User: How can a small helical binder grip a site that mixes oily side chains with positive charges, mostly on loops? My target is an archaeal acyl-CoA thioesterase, and my binder is a 66-residue minibinder.

Target: MQLYPYLRLISLLFRGLFAKKKTFNPLEIKTWVFRPGIGDIDVYFEVNNGRHFVFFDLARYDLAIRMGLYNWVRKTKSAFVVAGSSIRYMHRVKPWRKATVKTKLVGIDEHFFYFHQEIWQRNKKCSSALIRTGIRKKGAIPTKKVMQGMNLNIDQFMEEWVEQWATWDDLHRGEK

Starting binder: SDIILIYKADNGKEIPLVVPGKATFPELKKALDEAVEKLIKNGVDDDSIAAALTKLYKLAIADANQ

In silico complex, binder last:
Amino acid sequence: MQLYPYLRLISLLFRGLFAKKKTFNPLEIKTWVFRPGIGDIDVYFEVNNGRHFVFFDLARYDLAIRMGLYNWVRKTKSAFVVAGSSIRYMHRVKPWRKATVKTKLVGIDEHFFYFHQEIWQRNKKCSSALIRTGIRKKGAIPTKKVMQGMNLNIDQFMEEWVEQWATWDDLHRGEK
Amino acid sequence: SDIILIYKADNGKEIPLVVPGKATFPELKKALDEAVEKLIKNGVDDDSIAAALTKLYKLAIADANQ
């Protein structure tokens, strides 16, 4: 079991305990700043391609904590799930230099929330990902129920490119 | 023996960054994390921190391979 992602997660939870609540617009782009360290780099002195997903996960946890979703998931004894994802790599992420994850909610359908997440460093886009996420207990919890539990009133929507990707993802899943 | 990199700040202050000689991975990680925090505490800019840590890491790896 890797301890490194858990240490960053513990730090996020601790900071969330002391953070003052501010006005929250769930459709606004959210940023999360981090600094890659030795545990994030590979033998080629670059952040491993798979590690990008760890940073995306941490950024979504930061968002979930700040909006109260993390506590709701804990109280209902449900779990966050990534059902599908797609990533495009553009530039390598260097160690010890600040990097930023940008996270935007770009779709909500009956069962999933869709996030567009990017890693930026030195004003360059290093990767771009579309993440299909949900909340499960014994089965998928409908997004409407999650939003009702969060006292959020957001209608289902899908950006066109997200809808096209979700269609592809559904075909991929169905081919099993 | 320790590997020491002296970072010279713009005000002339010398900030030693230290890694144990022939460091294990946990020792190296701890030393590099501490070096980053030390430079942040002293107001060193992000680009300078990255450059200094890259140099320190390479020295530590070279030492470990001897």
């Amino acid at each position: 079991m890797q301890l490194y992602p858990y240490l960053r997660l513990i730090s996020l939870l601790f900071r969330g305990l002391f953070a003052k609540k501010k006005t929250f617009n769930p459709l606004e782009i959210k940023t999360w700043v981090f600094r890659p360290g030795i545990g994030d780099i590979d033998v080629y002195f670059e952040v491993n391609n798979g590690r990008h997903f760890v940073f995306f996960d941490l950024a979504r946890y930061d968002l979930a904590i700040r909006m109260g979703l993390y506590n709701w998931v804990r109280k209902t004894k449900s779990a966050f799930v990534v059902a599908g994802s797609s990533i495009r790599y553009m530039h390598r992420v260097k160690p010890w230099r600040k990097a930023t994850v940008k996270t935007k909610l770009v779709g909500i359908d009956e069962h999933f929330f869709y996030f567009h997440q990017e890693i930026w460093q030195r004003n360059k886009k290093c990767s771009s990902a579309l993440i299909r996420t949900g909340i499960r207990k014994k089965g998928a919890i409908p997004t409407k129920k999650v939003m009702q539990g969060m006292n959020l009133n957001i209608d289902q929507f899908m950006e066109e490119w997200v809808e096209q990707w979700a269609t592809w993802d559904d075909l991929h899943r169905g081919e099993k | 023996s320790d590997i020491i990199l002296i970072y010279k700040a713009d005000n002339g202050k010398e900030i030693p960054l230290v890694v144990p000689g022939k460091a294990t991975f946990p020792e190296l990680k701890k030393a590099l994390d501490e070096a980053v925090e030390k430079l942040i505490k002293n107001g060193v800019d992000d680009d300078s921190i990255a450059a200094a840590l890259t140099k320190l890491y390479k020295l530590a790896i070279a030492d470990a391979n001897q």

Model: It has to bury the oily groups while leaving the charges paired or in water. At the start, the binder's first helix covers target I38, while its second meets target I41, F45 and W96 and forms salt bridges with target R35 and R97. All structures and binding effects here come from prediction, not from laboratory measurement.

User: I can only afford variants that improve binding. Does T54L qualify?

Model: It qualifies; predicted binding goes up. On the binder's second helix, T54 touches target F45, whereas leucine reaches both F45 and W96. A longer, fully nonpolar side chain probably suits these aromatic rings better. T54L enters the working design, the baseline for the next step.

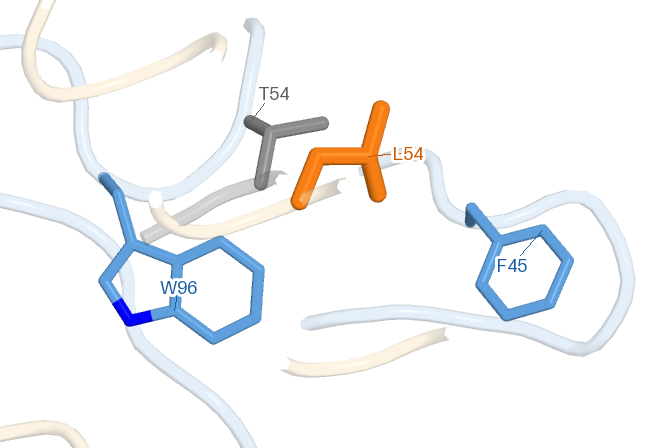
T54L beside target F45 and W96, with the old side chain gray, the new one orange and target residues blue. Here and below, any dashes link polar atoms that lie close in one sampled model; the description keeps to bonds found in a majority of the models.

User: What does D47P do to the strength of the complex?

Model: It greatly weakens the predicted complex. Binder D47, early in the second helix, forms salt bridges with target R97 and R122; with proline, no reliable binding arrangement emerges. Proline removes the negative charge and may also strain the backbone. D47 stays.

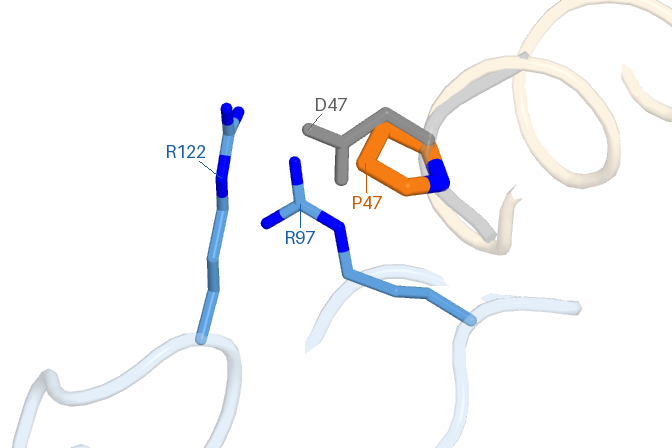
D47P laid onto the earlier design's pose, near target R97 and R122.

User: Tell me what L53T+A64Q does to affinity.

Model: It raises predicted affinity. Binder position 53 rests against target W96 as either leucine or threonine, while position 64, near the end of the same helix, has no consistent contact either way. Binder V36 gains contact with W96, so a smaller neighbor may let the tryptophan settle in. Neither substitution can be credited alone, and both are kept.

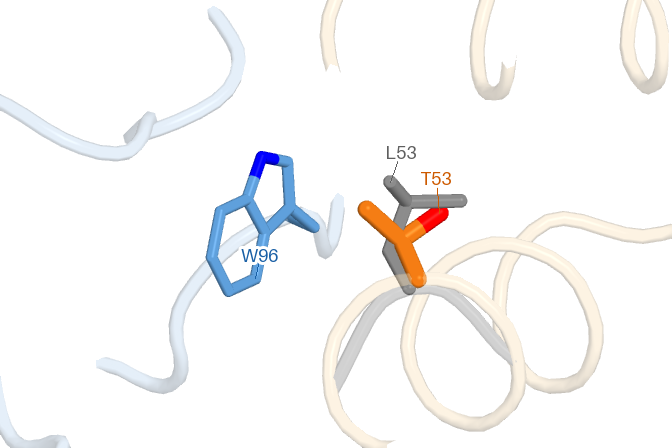
L53T by target W96, with the old binder laid onto the new pose.

User: Should F25Y be avoided?

Model: No, it boosts predicted binding. This first-helix residue lies against target I38 before and after. Tyrosine keeps the ring and adds a hydroxyl, but the contacts don't explain the gain. Y25 joins the working design.

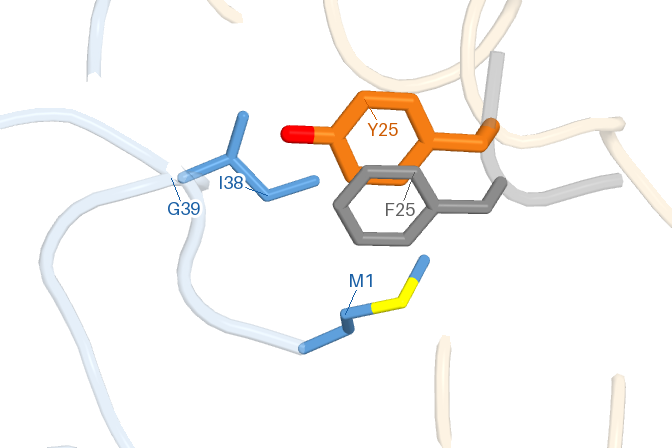
F25Y with target M1, I38 and G39.

User: Does A35G hurt binding?

Model: No, predicted binding is essentially unchanged. Neither residue at this first-helix position holds a contact with the target. Elsewhere, binder V36 loses target W96 and binder L54 loses target F45, at no evident cost. The working design keeps A35.

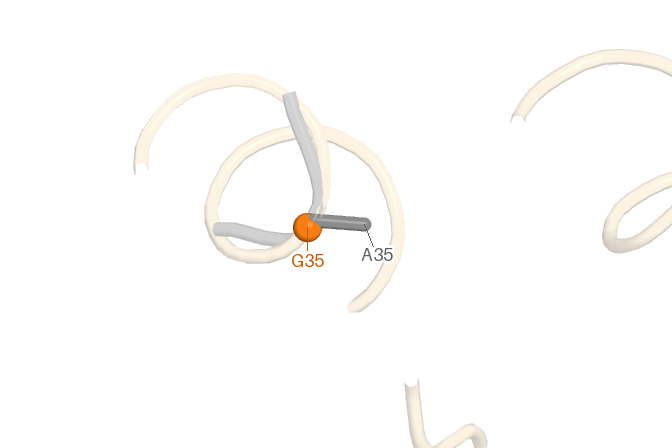
A35G, with no target residue close enough to draw.

User: Does D47Q earn a place in my budget?

Model: It doesn't; predicted binding falls sharply. Binder D47 pairs with target R97 and R122, and the glutamine variant cannot be placed on the target with confidence. Glutamine is polar and comfortable in helices, but neutral, which suggests that the charge matters. D47 remains.

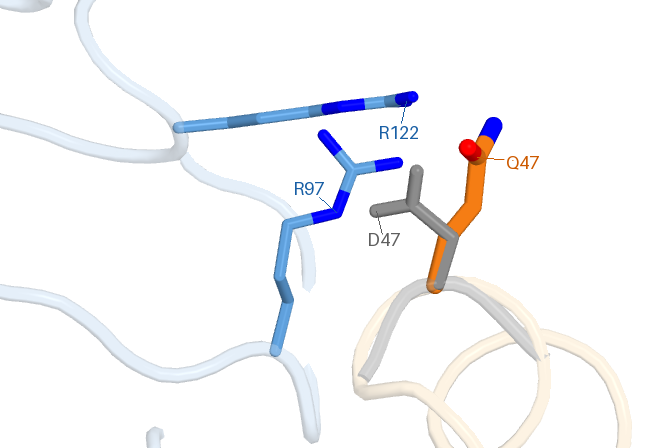
D47Q laid onto the earlier design's pose, near target R97 and R122.

User: How does S48D affect the strength of the complex?

Model: It strengthens it, by prediction. Neither residue makes a lasting target contact from this spot early in the second helix. Binder D47 packs less against target R122, and binder L54 slips off target F45, so contacts don't account for the gain. Extra negative charge might complement the basic patch or stabilize the start of the helix. D48 is carried forward.

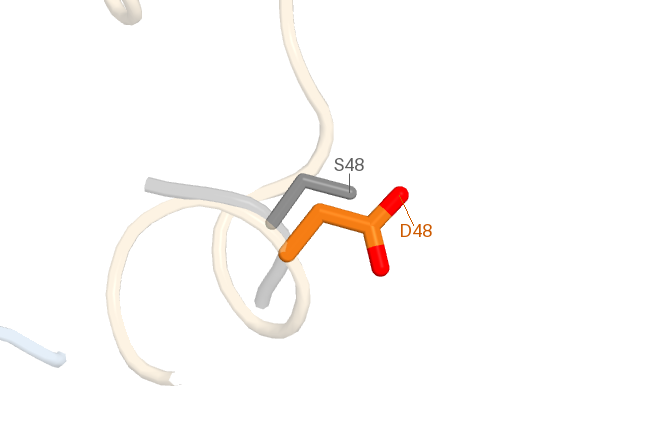
S48D, with no target residue within drawing range.

User: Tell me what L54A does to affinity.

Model: It lowers predicted affinity a great deal. Alanine still touches target W96, as leucine does, but binder V36 loses W96 and binder K58 loses target F45, although binder D47 packs against target R122 again. A lone methyl probably leaves the space by the rings underfilled. L54 stays.

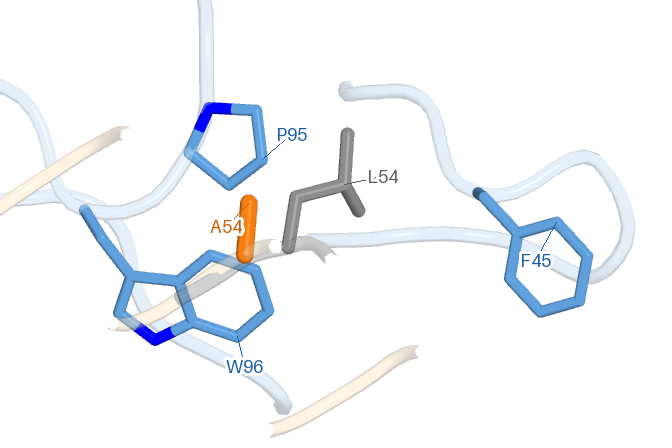
L54A facing target F45, P95 and W96.

User: Should I steer clear of A50G?

Model: No, predicted binding improves. Binder A50, in the second helix, presses on target R97, whereas glycine only grazes target P95, W96 and R97. Binder I61 also picks up target F45. Glycine usually destabilizes helices, but losing the methyl may let this one seat more snugly. G50 enters the working design.

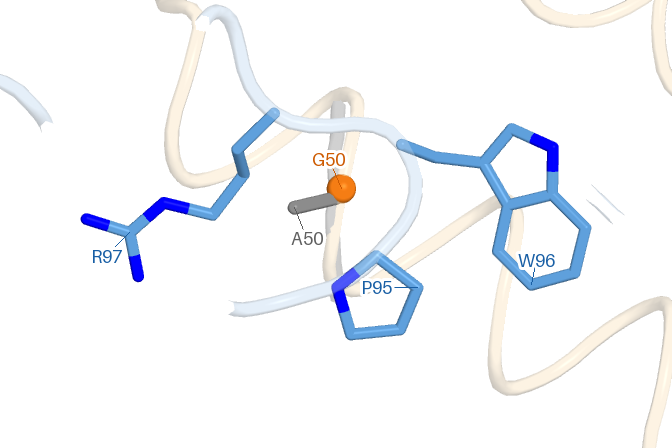
A50G next to target P95, W96 and R97.

User: Is L54Y harmful to binding?

Model: No, computed binding is about the same. Binder L54 now contacts target F45, P95 and W96. Tyrosine keeps these and adds a hydrogen bond to the F45 backbone, but binder Y57 loses target I41, so gain and loss may cancel. Leucine is retained.

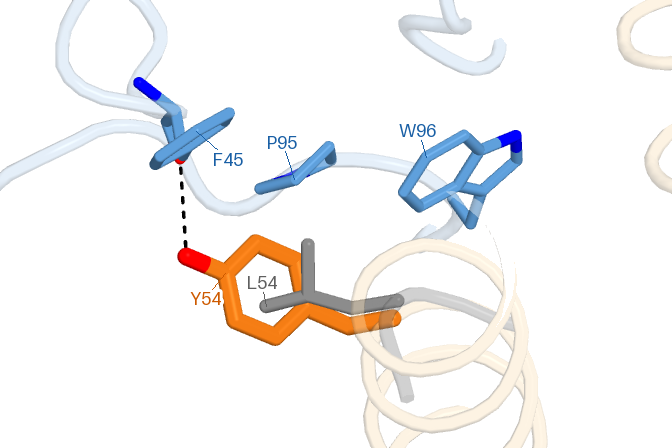
L54Y among target F45, P95 and W96.

User: Is L54V worth paying for?

Model: It isn't; predicted binding goes down. Valine keeps target W96 but loses F45 and P95, and binder I61 also comes away from F45. Being nonpolar seems insufficient without the reach of leucine or tyrosine. L54 stays.

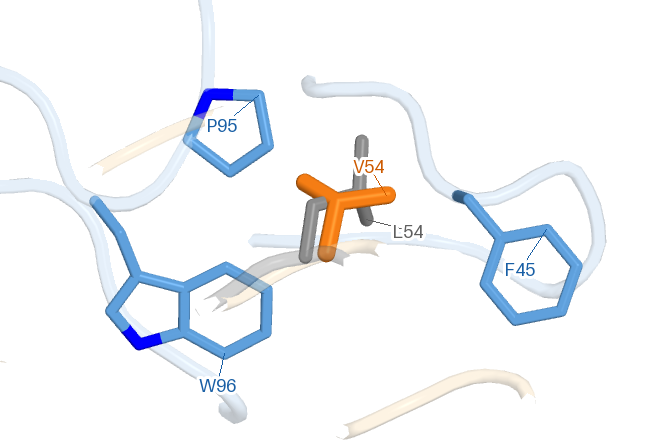
L54V with target F45, P95 and W96.

User: What does T53M do to the complex?

Model: It weakens the modelled binding. Both residues touch target W96, but with methionine, binder L32 and L54 lose that ring and binder I61 loses target F45. New packing of binder I40 on target R35 and binder D47 on target R122 doesn't compensate. The longer side chain may crowd its neighbors off the tryptophan. T53 is kept.

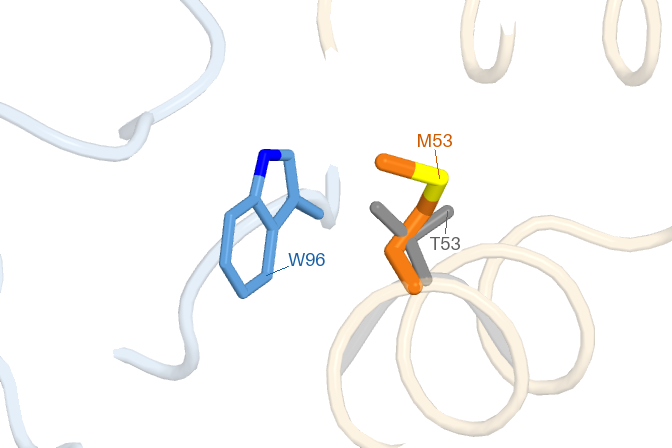
T53M against target W96.

User: Tell me how D46Y changes affinity.

Model: It lowers predicted affinity steeply. At the start of the second helix, binder D46 forms a salt bridge with target R35, lies against target R97 and K98, and hydrogen-bonds to the K98 backbone. With tyrosine, the prediction finds no dependable pose. A bulky neutral ring presumably cannot replace a compact acid in that network. D46 remains.

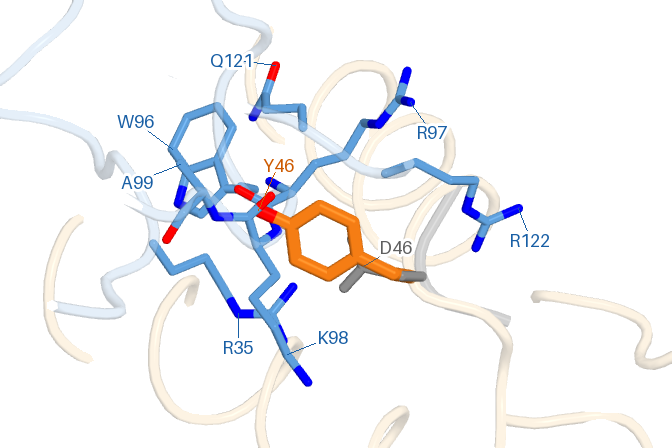
D46Y laid onto the earlier design's pose, near target R35, W96, R97, K98 and R122.

User: Is I61L one to avoid?

Model: Not necessarily; it is predicted to be neutral. Late in the binder's second helix, either residue leans on target F45. They share size and oiliness, and their branching seems unimportant here. The working design keeps I61.

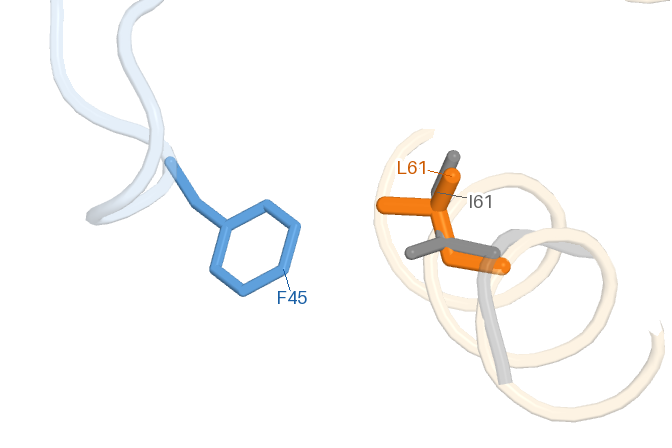
I61L beside target F45.

User: Does D47Y hurt binding?

Model: Yes, it hurts predicted binding. Tyrosine packs against target R97 but gives up aspartate's salt bridges to R97 and R122. The drop is smaller than with proline or glutamine, perhaps because a ring against arginine offers partial compensation. D47 stays.

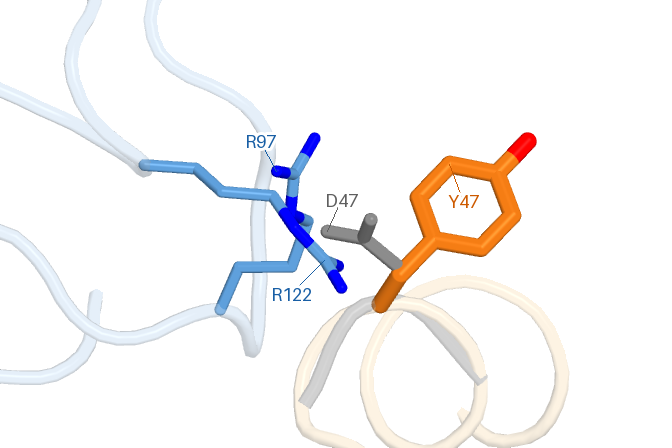
D47Y near target R97 and R122.

User: Which design comes out best overall?

Model: The one carrying F25Y+S48D+A50G+L53T+T54L+A64Q. It is predicted to bind far better than the start, with a confidently modelled interface.

Final binder: SDIILIYKADNGKEIPLVVPGKATYPELKKALDEAVEKLIKNGVDDDDIGAATLKLYKLAIADQNQ

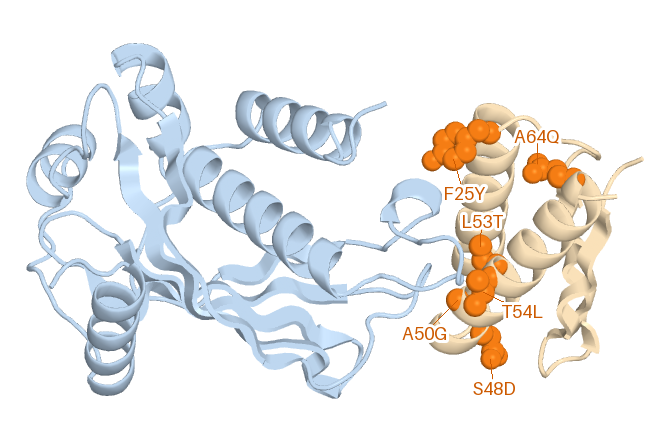
The final complex, with the target pale blue, the binder pale orange and side chains that differ from the start as orange spheres.

User: So what does this target want from a binder?

Model: The predictions favor acids facing its basic patch and well-fitted nonpolar groups on its oily one. Binder D46 pairs with target R35 and the K98 backbone, and binder D47 with target R97 and R122. Binder D45 also meets R122, and an acid at 48 helps without a steady contact.

Binder position 54 needs a large side chain spanning target F45, P95 and W96, with leucine and tyrosine doing about equally well. Nearby, smaller residues are favored: glycine at 50 and, less certainly, threonine at 53. Binder Y25, L28, K29 and L32 cover target I38, with tyrosine preferred over phenylalanine at 25. Binder Y57 spans target I38, I41, F45 and W96, though no substitution probes it, and isoleucine or leucine at 61 covers F45.

The predictions argue against removing the charge at binder 46 or 47, shortening 54, or putting methionine at 53.